Substitutions in a nanobody against a YCII-related domain-containing protein

The nanobody covered a largely helical surface of its target, a YCII-related domain-containing protein. This surface was rich in glutamate and glutamine, with a small hydrophobic patch on one helix. All structures and all changes in binding described here came from computation, and none was measured.

Target sequence: MYFLLFYDYIENVVDKRTPYREAHLALVNEYLEQGEIQLAGAFADPVDGAVLVFKTENKEHIEEFVRQDPYVQNGLVTKWRIREWRVVTGK

Starting nanobody: EVQLVESGGGLVQAGESLRLSCAASGSIANFNVIGWYRQPPGKQREGVAAIYSGGGLRYAESVKGRFAISKANAKNTVYLQMNSLRPEDTAVYYCKVLIGIVSYWGQGTQVTVSS

Here is the predicted structure of the unmutated complex.
């Protein structure tokens, strides 16, 4: 199954994320290498949120990613949501 | 600092089992992700199984139901039980531990499954 994880970021997240960005990207890359994250990115102009595309049969793996994410642990994410995504094309 | 050493690989016949071990020389108690990867001949390395810090387990579709990842905290060791092996499981198998920003890799152990 595919899921979208949405993040809403604090104001000025580009500046505020600097101490945590390397660890965040390391975690994202691990999930990519295991095949659960397919694609991840922040919105542009403004950088006020992100979408991470998961391919997994277990929504709890996404919740575990959120719990481990330095961006969440350090208050850079004001809200997060998980939505199942029925992919029509491009898989 | 952590060093990982895989063992338990070898040559087996299709349908047989192997257990891979990954012994850590430093503590892995604070892991974010523990994983097994494999690189088949002439192919890119791929994820096989993982343990997330919260206890969740992930398996590649190709090994689900046949492989089981586990860890023994007291022995600081990670295992991959591989049952019902197939020729397409032939690969160099690696363990990996992510702790913070650092990924620690083993040197790999060869598994060869003949028909």
């Amino acid at each position: 199954m595919y899921f979208l994880l949405f993040y809403d970021y604090i104001e000025n997240v580009v500046d505020k994320r600097t101490p945590y960005r390397e660890a965040h990207l390391a975690l994202v890359n691990e999930y990519l290498e295991q095949g659960e994250i397919q694609l991840a990115g922040a919105f542009a102009d403004p950088v006020d949120g992100a979408v991470l595309v998961f391919k997994t049969e277990n929504k709890e793996h996404i919740e575990e990613f959120v719990r481990q994410d330095p961006y969440v642990q350090n208050g850079l994410v004001t809200k997060w949501r998980i939505r199942e995504w029925r992919v029509v094309t491009g898989k | 600092e952590v060093q990982l050493v895989e063992s338990g690989g070898g040559l087996v016949q299709a349908g047989e089992s192997l257990r891979l071990s990954c012994a850590a020389s430093g503590s892995i108690a604070n892991f974010n992700v523990i994983g097994w990867y494999r690189q088949p001949p002439g192919k890119q390395r791929e994820g096989v199984a993982a343990i997330y810090s919260g206890g969740g387990l992930r398996y590649a579709e190709s090994v689900k139901g046949r492989f089981a990842i586990s860890k023994a905290n007291a022995k600081n060791t990670v295992y991959l039980q591989m049952n019902s092996l197939r020729p397409e499981d032939t690969a160099v198998y690696y363990c990996k531990v992510l702790i913070g920003i650092v990924s620690y890799w083993g040197q790999g152990t060869q598994v060869t499954v003949s028909s």

Residues were numbered sequentially along each chain, without an antibody numbering scheme. In the starting model, the binder's CDR1 touched target E30 and Q68, and CDR2 lay across target Y31, Q34, E36, H61, E64 and Q68. CDR3 ran along the helix from target E22 to E33, where binder K96 formed salt bridges, and framework residue Y37 met target E30, E33 and Q34. Each candidate was made from the best design so far, called the reference, and compared with it.

Candidate 1. For S to R at position 53, in CDR2, the model output was improved binding. The serine had hydrogen-bonded to target E64 and Q68, whereas the arginine only rested against Q68, so the contacts alone did not explain the gain. A positive charge probably suited this acidic surface even without a salt bridge. R53 was carried into the reference.

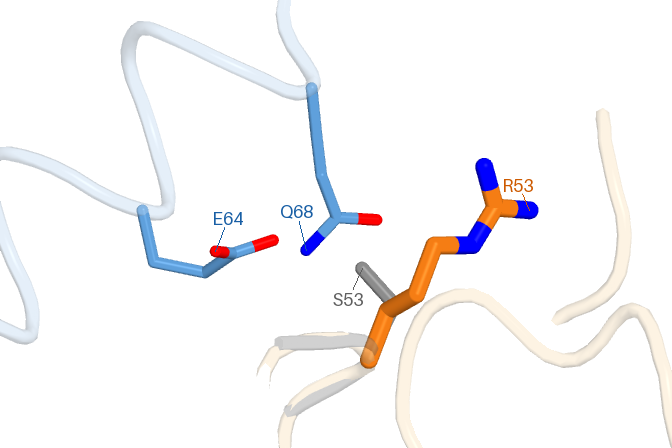
S to R at binder position 53, with the old side chain in gray, the new one in orange and target E64 and Q68 in blue. These views use one predicted model apiece and draw its polar contacts as dashes; the description keeps to bonds found in a majority of the models.

Candidate 2. The variant with N to L at position 32, in CDR1, was predicted to bind worse. The asparagine side chain had hydrogen-bonded to target Q68. Leucine was similar in size and still touched Q68, but it had no amide, and the missing polar pairing was the likely cost. N32 was retained.

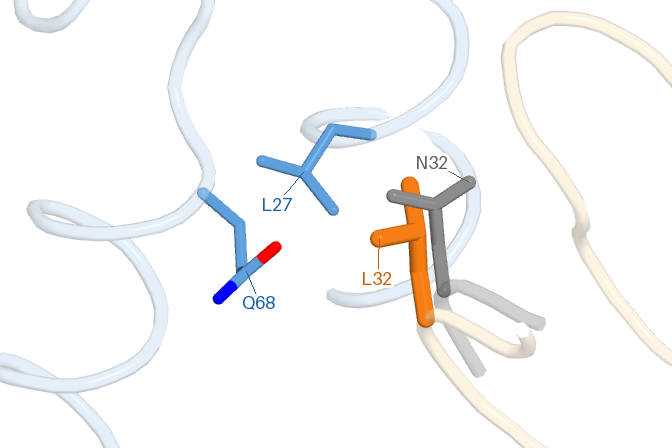
N to L at binder position 32, shown with target L27 and Q68.

Candidate 3. With Y to G at position 52, in CDR2, the binder was expected to hold the target far more loosely. The tyrosine had lain against target Y31, E36 and H61 and hydrogen-bonded to E36. Without that side chain, no reliable placement of the binder emerged, which suggested that the tyrosine anchored the loop. The reference was unchanged.

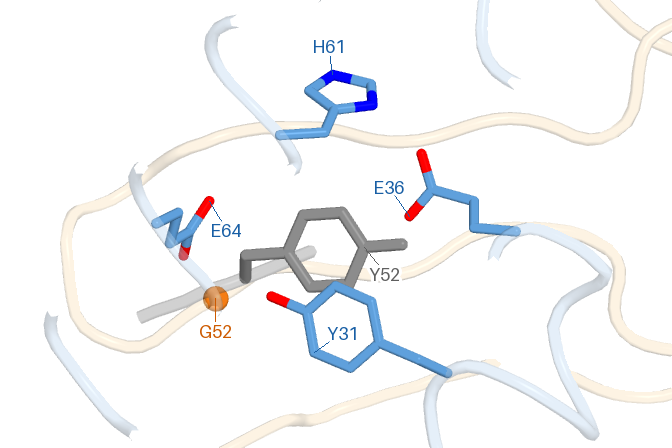
Y to G at binder position 52, shown with target Y31, E36, H61 and E64.

Candidate 4. The computed result for L to T at position 57, in CDR2, was impaired binding. Both residues hydrogen-bonded to target H61 through the backbone. Elsewhere, binder Y37 gained a hydrogen bond to target E33, while binder R58 lost one to target Q34. The effect may have been indirect, through the positioning of the neighboring R58. L57 stayed.

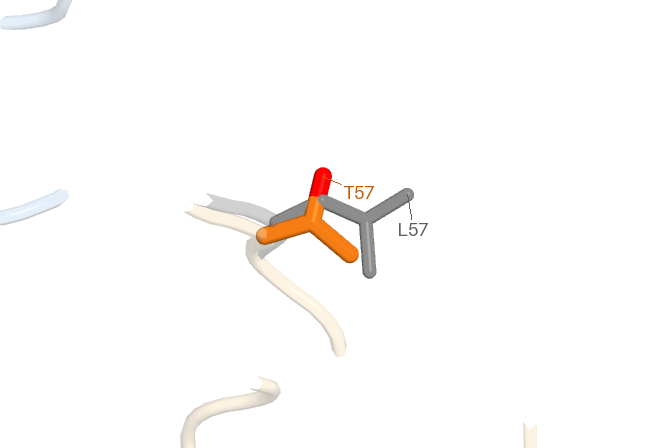
L to T at binder position 57, with no target residue near enough to be drawn.

Candidate 5. The R to V variant at position 53 bound worse in the prediction. Valine touched target Q68 as arginine had, but it removed the positive charge near target E64, and binder R58 lost a hydrogen bond to target Q34. Contact with Q68 was apparently not all that arginine supplied. The reference kept R53.

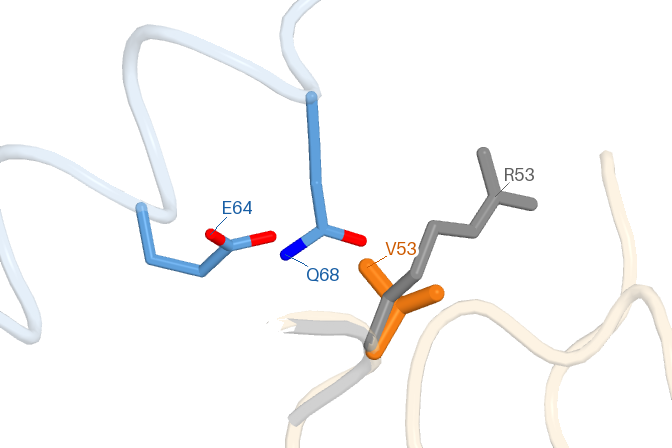
R to V at binder position 53, shown with target E64 and Q68.

Candidate 6. Once R to D was introduced at position 53, predicted binding became far looser. The arginine had leaned on target Q68, but the aspartate variant could not be placed on the target with confidence. Repulsion from target E64 and the surrounding acids was a plausible cause, since the positive residue had fared best here, the neutral ones less well and the negative one worst. The substitution was discarded.

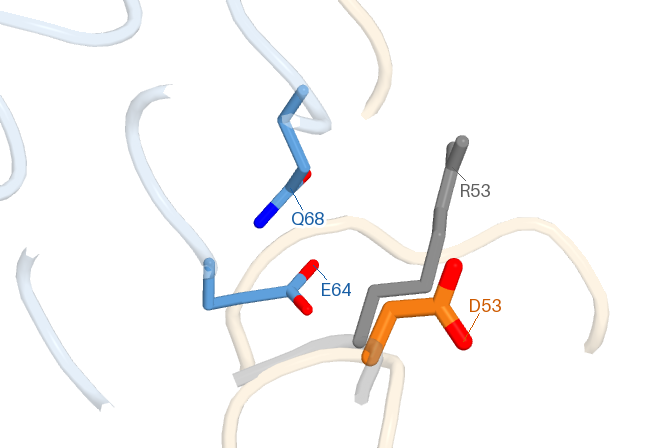
R to D at binder position 53, with the variant laid onto the earlier design's pose beside target E64 and Q68.

Candidate 7. For L to Y at position 57, the model reported impaired binding. The backbone hydrogen bond to target H61 survived, but the larger ring added no interaction, and binder R58 again lost a hydrogen bond to target Q34. As with threonine, a disturbance of the neighboring residue seemed possible. Leucine remained in the reference.

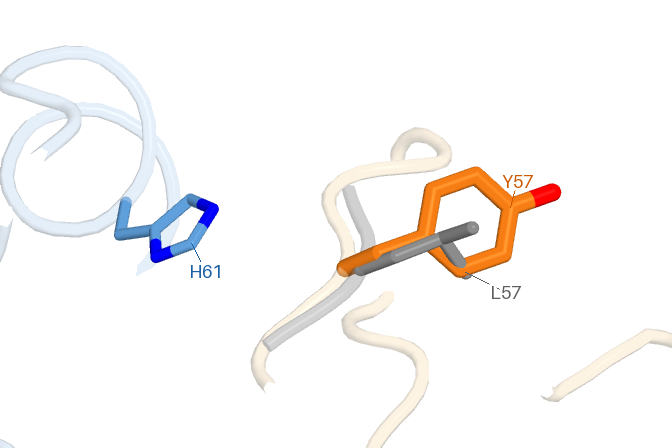
L to Y at binder position 57, shown with target H61.

Candidate 8. The variant carrying G to Q at position 56, in CDR2, was computed to bind better. Glycine had only grazed target H61, whereas glutamine lay along target E60, H61 and E64. A flexible, uncharged polar side chain seemed able to cover this helix face without bringing another negative charge to it. Q56 joined R53 in the reference.

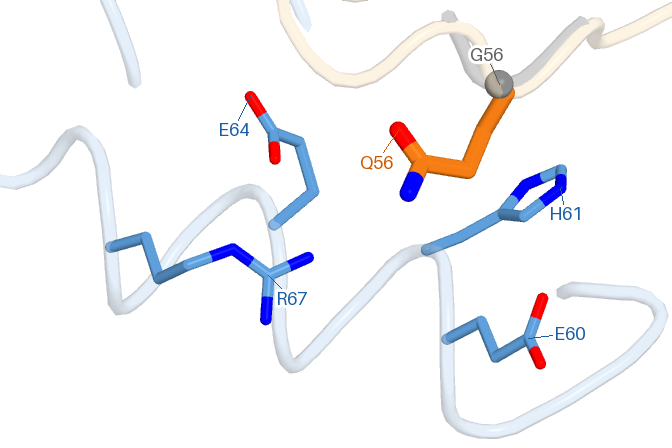
G to Q at binder position 56, shown with target E60, H61, E64 and R67.

Candidate 9. With Q to Y at position 56, the modelled complex was far weaker. Tyrosine touched the same target residues, E60, H61 and E64, and binder R53 picked up contact with target Q68. However, binder N32 and G54 lost their backbone hydrogen bonds to target Q68 and E64, respectively, and binder Y52 came away from target H61. The rigid ring probably displaced its neighbors. Q56 was retained.

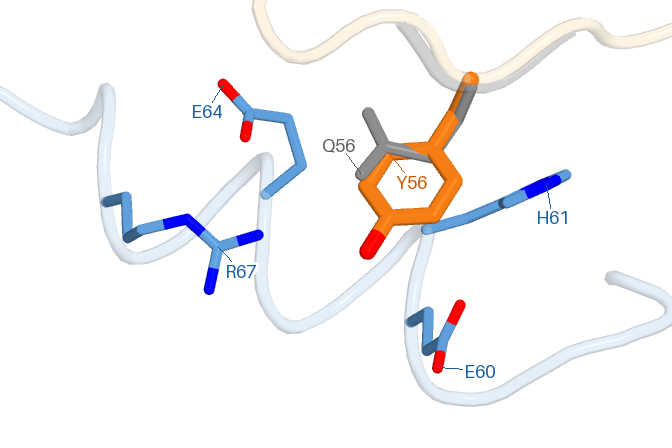
Q to Y at binder position 56, shown with target E60, H61, E64 and R67.

Candidate 10. The model output for I to A at position 101, in CDR3, was improved binding. Both side chains sat against target E22 and A23, so the contacts offered no clear explanation. A small residue may simply have fitted more easily at this partly charged edge of the site. A101 was carried forward with R53 and Q56.

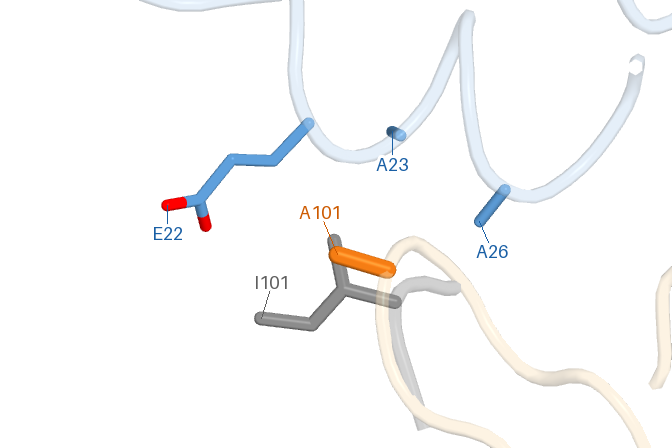
I to A at binder position 101, shown with target E22, A23 and A26.

Candidate 11. The Q to H variant at position 56 was predicted to bind far worse. Glutamine had rested on target H61 and E64, while histidine kept H61, left E64 and hydrogen-bonded to target E36. Binder Y52 lost its own bond to E36 and its contact with H61. Binder N32 lost its backbone bond to target Q68, although binder R53 now touched that residue. Like tyrosine, this ring appeared to unsettle established interactions. The reference was unchanged.

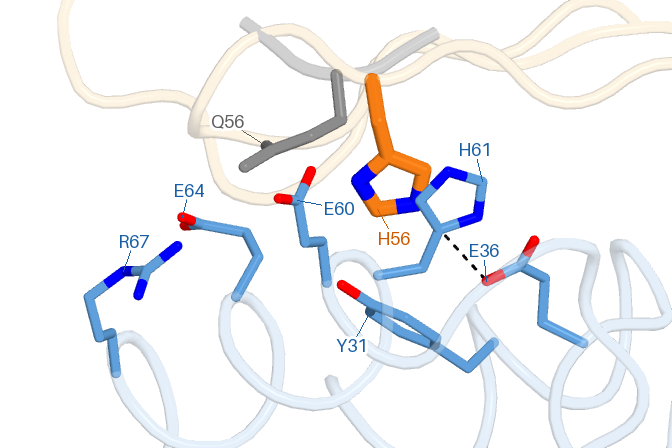
Q to H at binder position 56, shown with target Y31, E36, E60, H61, E64 and R67.

Candidate 12. After L to P at position 57, the binder was expected to bind more loosely. The backbone hydrogen bond to target H61 persisted, but framework residue A49 of the binder lost its backbone bond to target Q34. Proline restricts backbone geometry, and it may have shifted the nearby framework. L57 was kept.

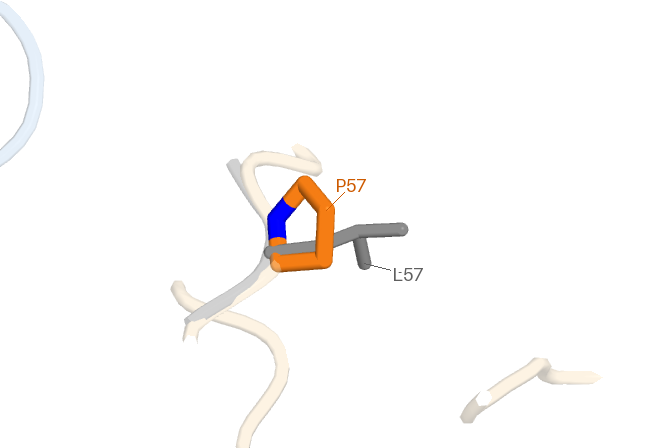
L to P at binder position 57, with no target residue within drawing range.

Candidate 13. For L to S at position 98, in CDR3, the prediction was impaired binding. Leucine had covered target A26, L27 and E30, but serine reached only E30. Binder S103 gained a hydrogen bond to E30, and binder R53 and Q56 gained contact with target Q68 and E60, respectively. These additions apparently did not make up for uncovering the hydrophobic patch. L98 stayed.

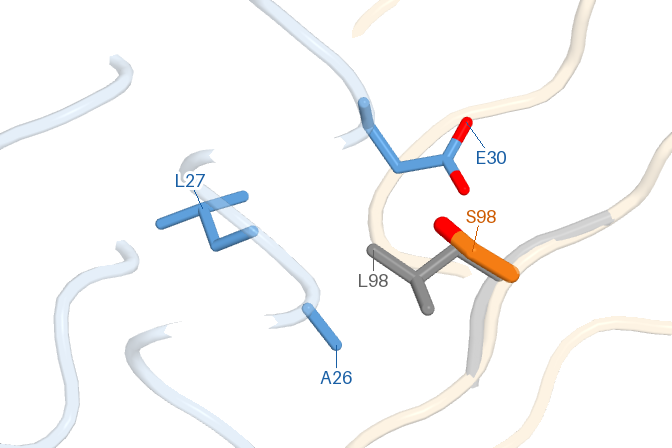
L to S at binder position 98, shown with target A26, L27 and E30.

Candidate 14. The variant with Y to M at position 52 bound far worse in the model. Tyrosine had touched target Y31, E36, H61 and E64 and hydrogen-bonded to E36. With methionine the binder shifted, and the new side chain met target E30, Y31 and Q34. Binder N32 moved its hydrogen bonding from target Q68 to E30, and binder Y37 from target E30 to E33. Hydrophobic bulk alone seemed unable to replace the ring and its hydroxyl. Y52 was retained.

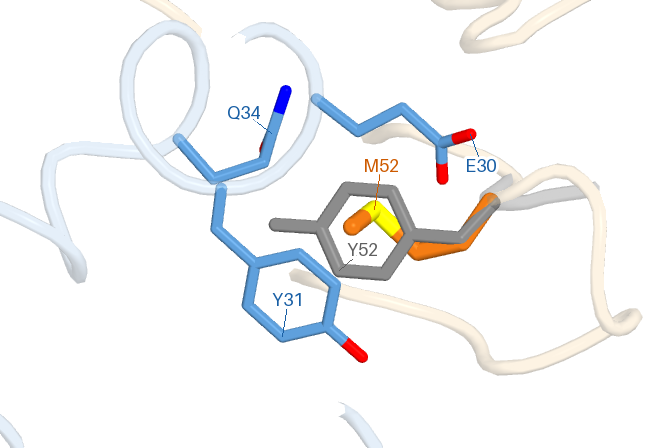
Y to M at binder position 52, with the old binder laid onto the new pose beside target E30, Y31 and Q34.

Candidate 15. With L to I at position 57, computed binding was looser. The backbone hydrogen bond to target H61 gave way to a marginal contact, although binder Q56 gained contact with target E60. Even an isomer had not replaced leucine. The contacts gave no single cause for the results at this position, but leucine may have supported the local backbone shape best. It remained in the reference.

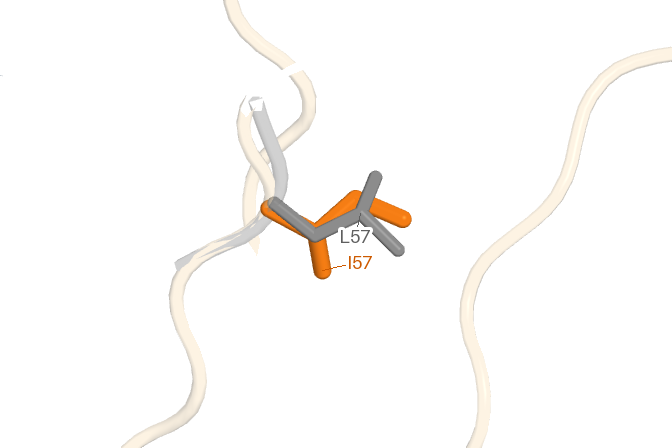
L to I at binder position 57, with no target residue close enough to appear.

Candidate 16. The model output for G to L at position 54, in CDR2, was greatly impaired binding. Leucine kept the glycine's backbone hydrogen bond to target E64 and added contact with target E64 and R67. Binder Q56 left E64 and hydrogen-bonded to target E60 and H61. These added contacts did not account for the outcome. The loop may have needed glycine's backbone freedom, or a hydrophobic group may have sat poorly among charged residues. G54 was kept.

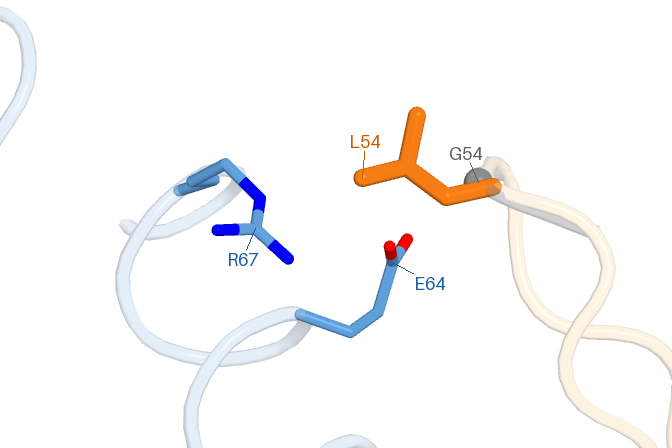
G to L at binder position 54, shown with target E64 and R67.

Candidate 17. The Q to Y variant at position 56, now made with A101 present, was predicted to bind far worse. Tyrosine added target E60 to the glutamine's contacts with H61 and E64, and binder R53 touched target Q68. As in candidate 9, binder N32 and G54 lost their backbone bonds to target Q68 and E64, and this time binder R58 also lost a hydrogen bond to target Q34. The repetition supported the inference that a ring crowded this site. Q56 stayed.

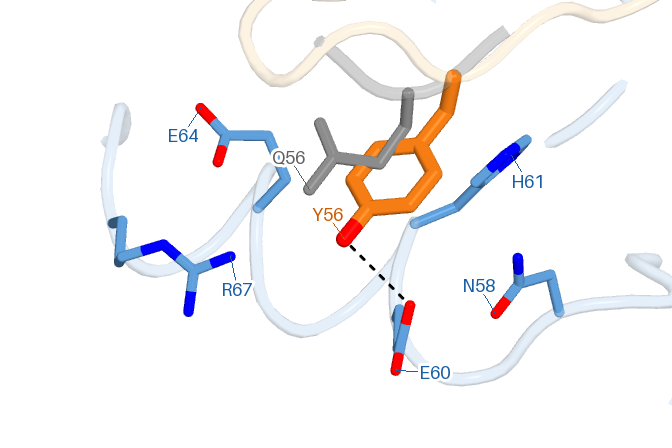
Q to Y at binder position 56, shown with target N58, E60, H61, E64 and R67.

The best design overall was candidate 10, which combined S to R at position 53, G to Q at position 56 and I to A at position 101. It was predicted to bind far better than the starting nanobody, and its interface was modelled with confidence.

Final nanobody: EVQLVESGGGLVQAGESLRLSCAASGSIANFNVIGWYRQPPGKQREGVAAIYRGGQLRYAESVKGRFAISKANAKNTVYLQMNSLRPEDTAVYYCKVLIGAVSYWGQGTQVTVSS

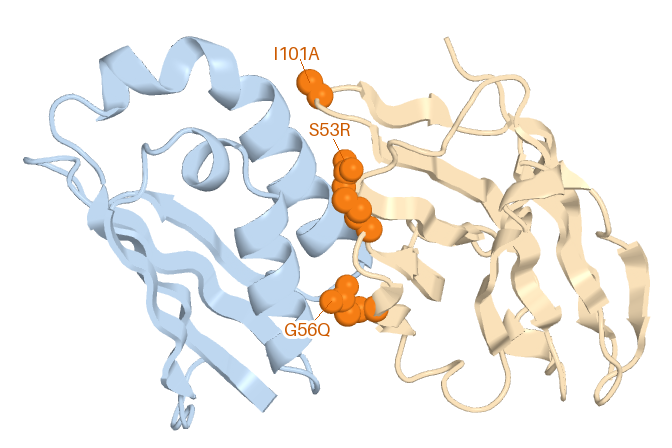
The whole final complex, with the target in pale blue, the binder in pale orange and the side chains that differ from the start as orange spheres.

Against this target, the predictions favored a CDR2 built around Y52, with its ring against target Y31 and H61 and a hydrogen bond to target E36. Around it they favored a positive side chain at binder position 53, glycine at 54, a flexible neutral amide at 56 and leucine at 57. Outside that loop, they preferred the amide of N32 facing target Q68, the hydrophobic L98 over target A26 and L27, and a small residue at 101.

Binder Y37 and R58 also hydrogen-bonded to target Q34, while binder K96 formed salt bridges with target E30 and E33, and binder K64 with target E57. These positions were never varied, so their importance remained untested.

The predictions disfavored replacing Y52 or L57, and placing an acid at binder position 53, a ring at 56, leucine at 32 or 54, or a small polar residue at 98. Added contact was favored where it complemented the existing hydrogen-bond network, and was no advantage where it displaced that network.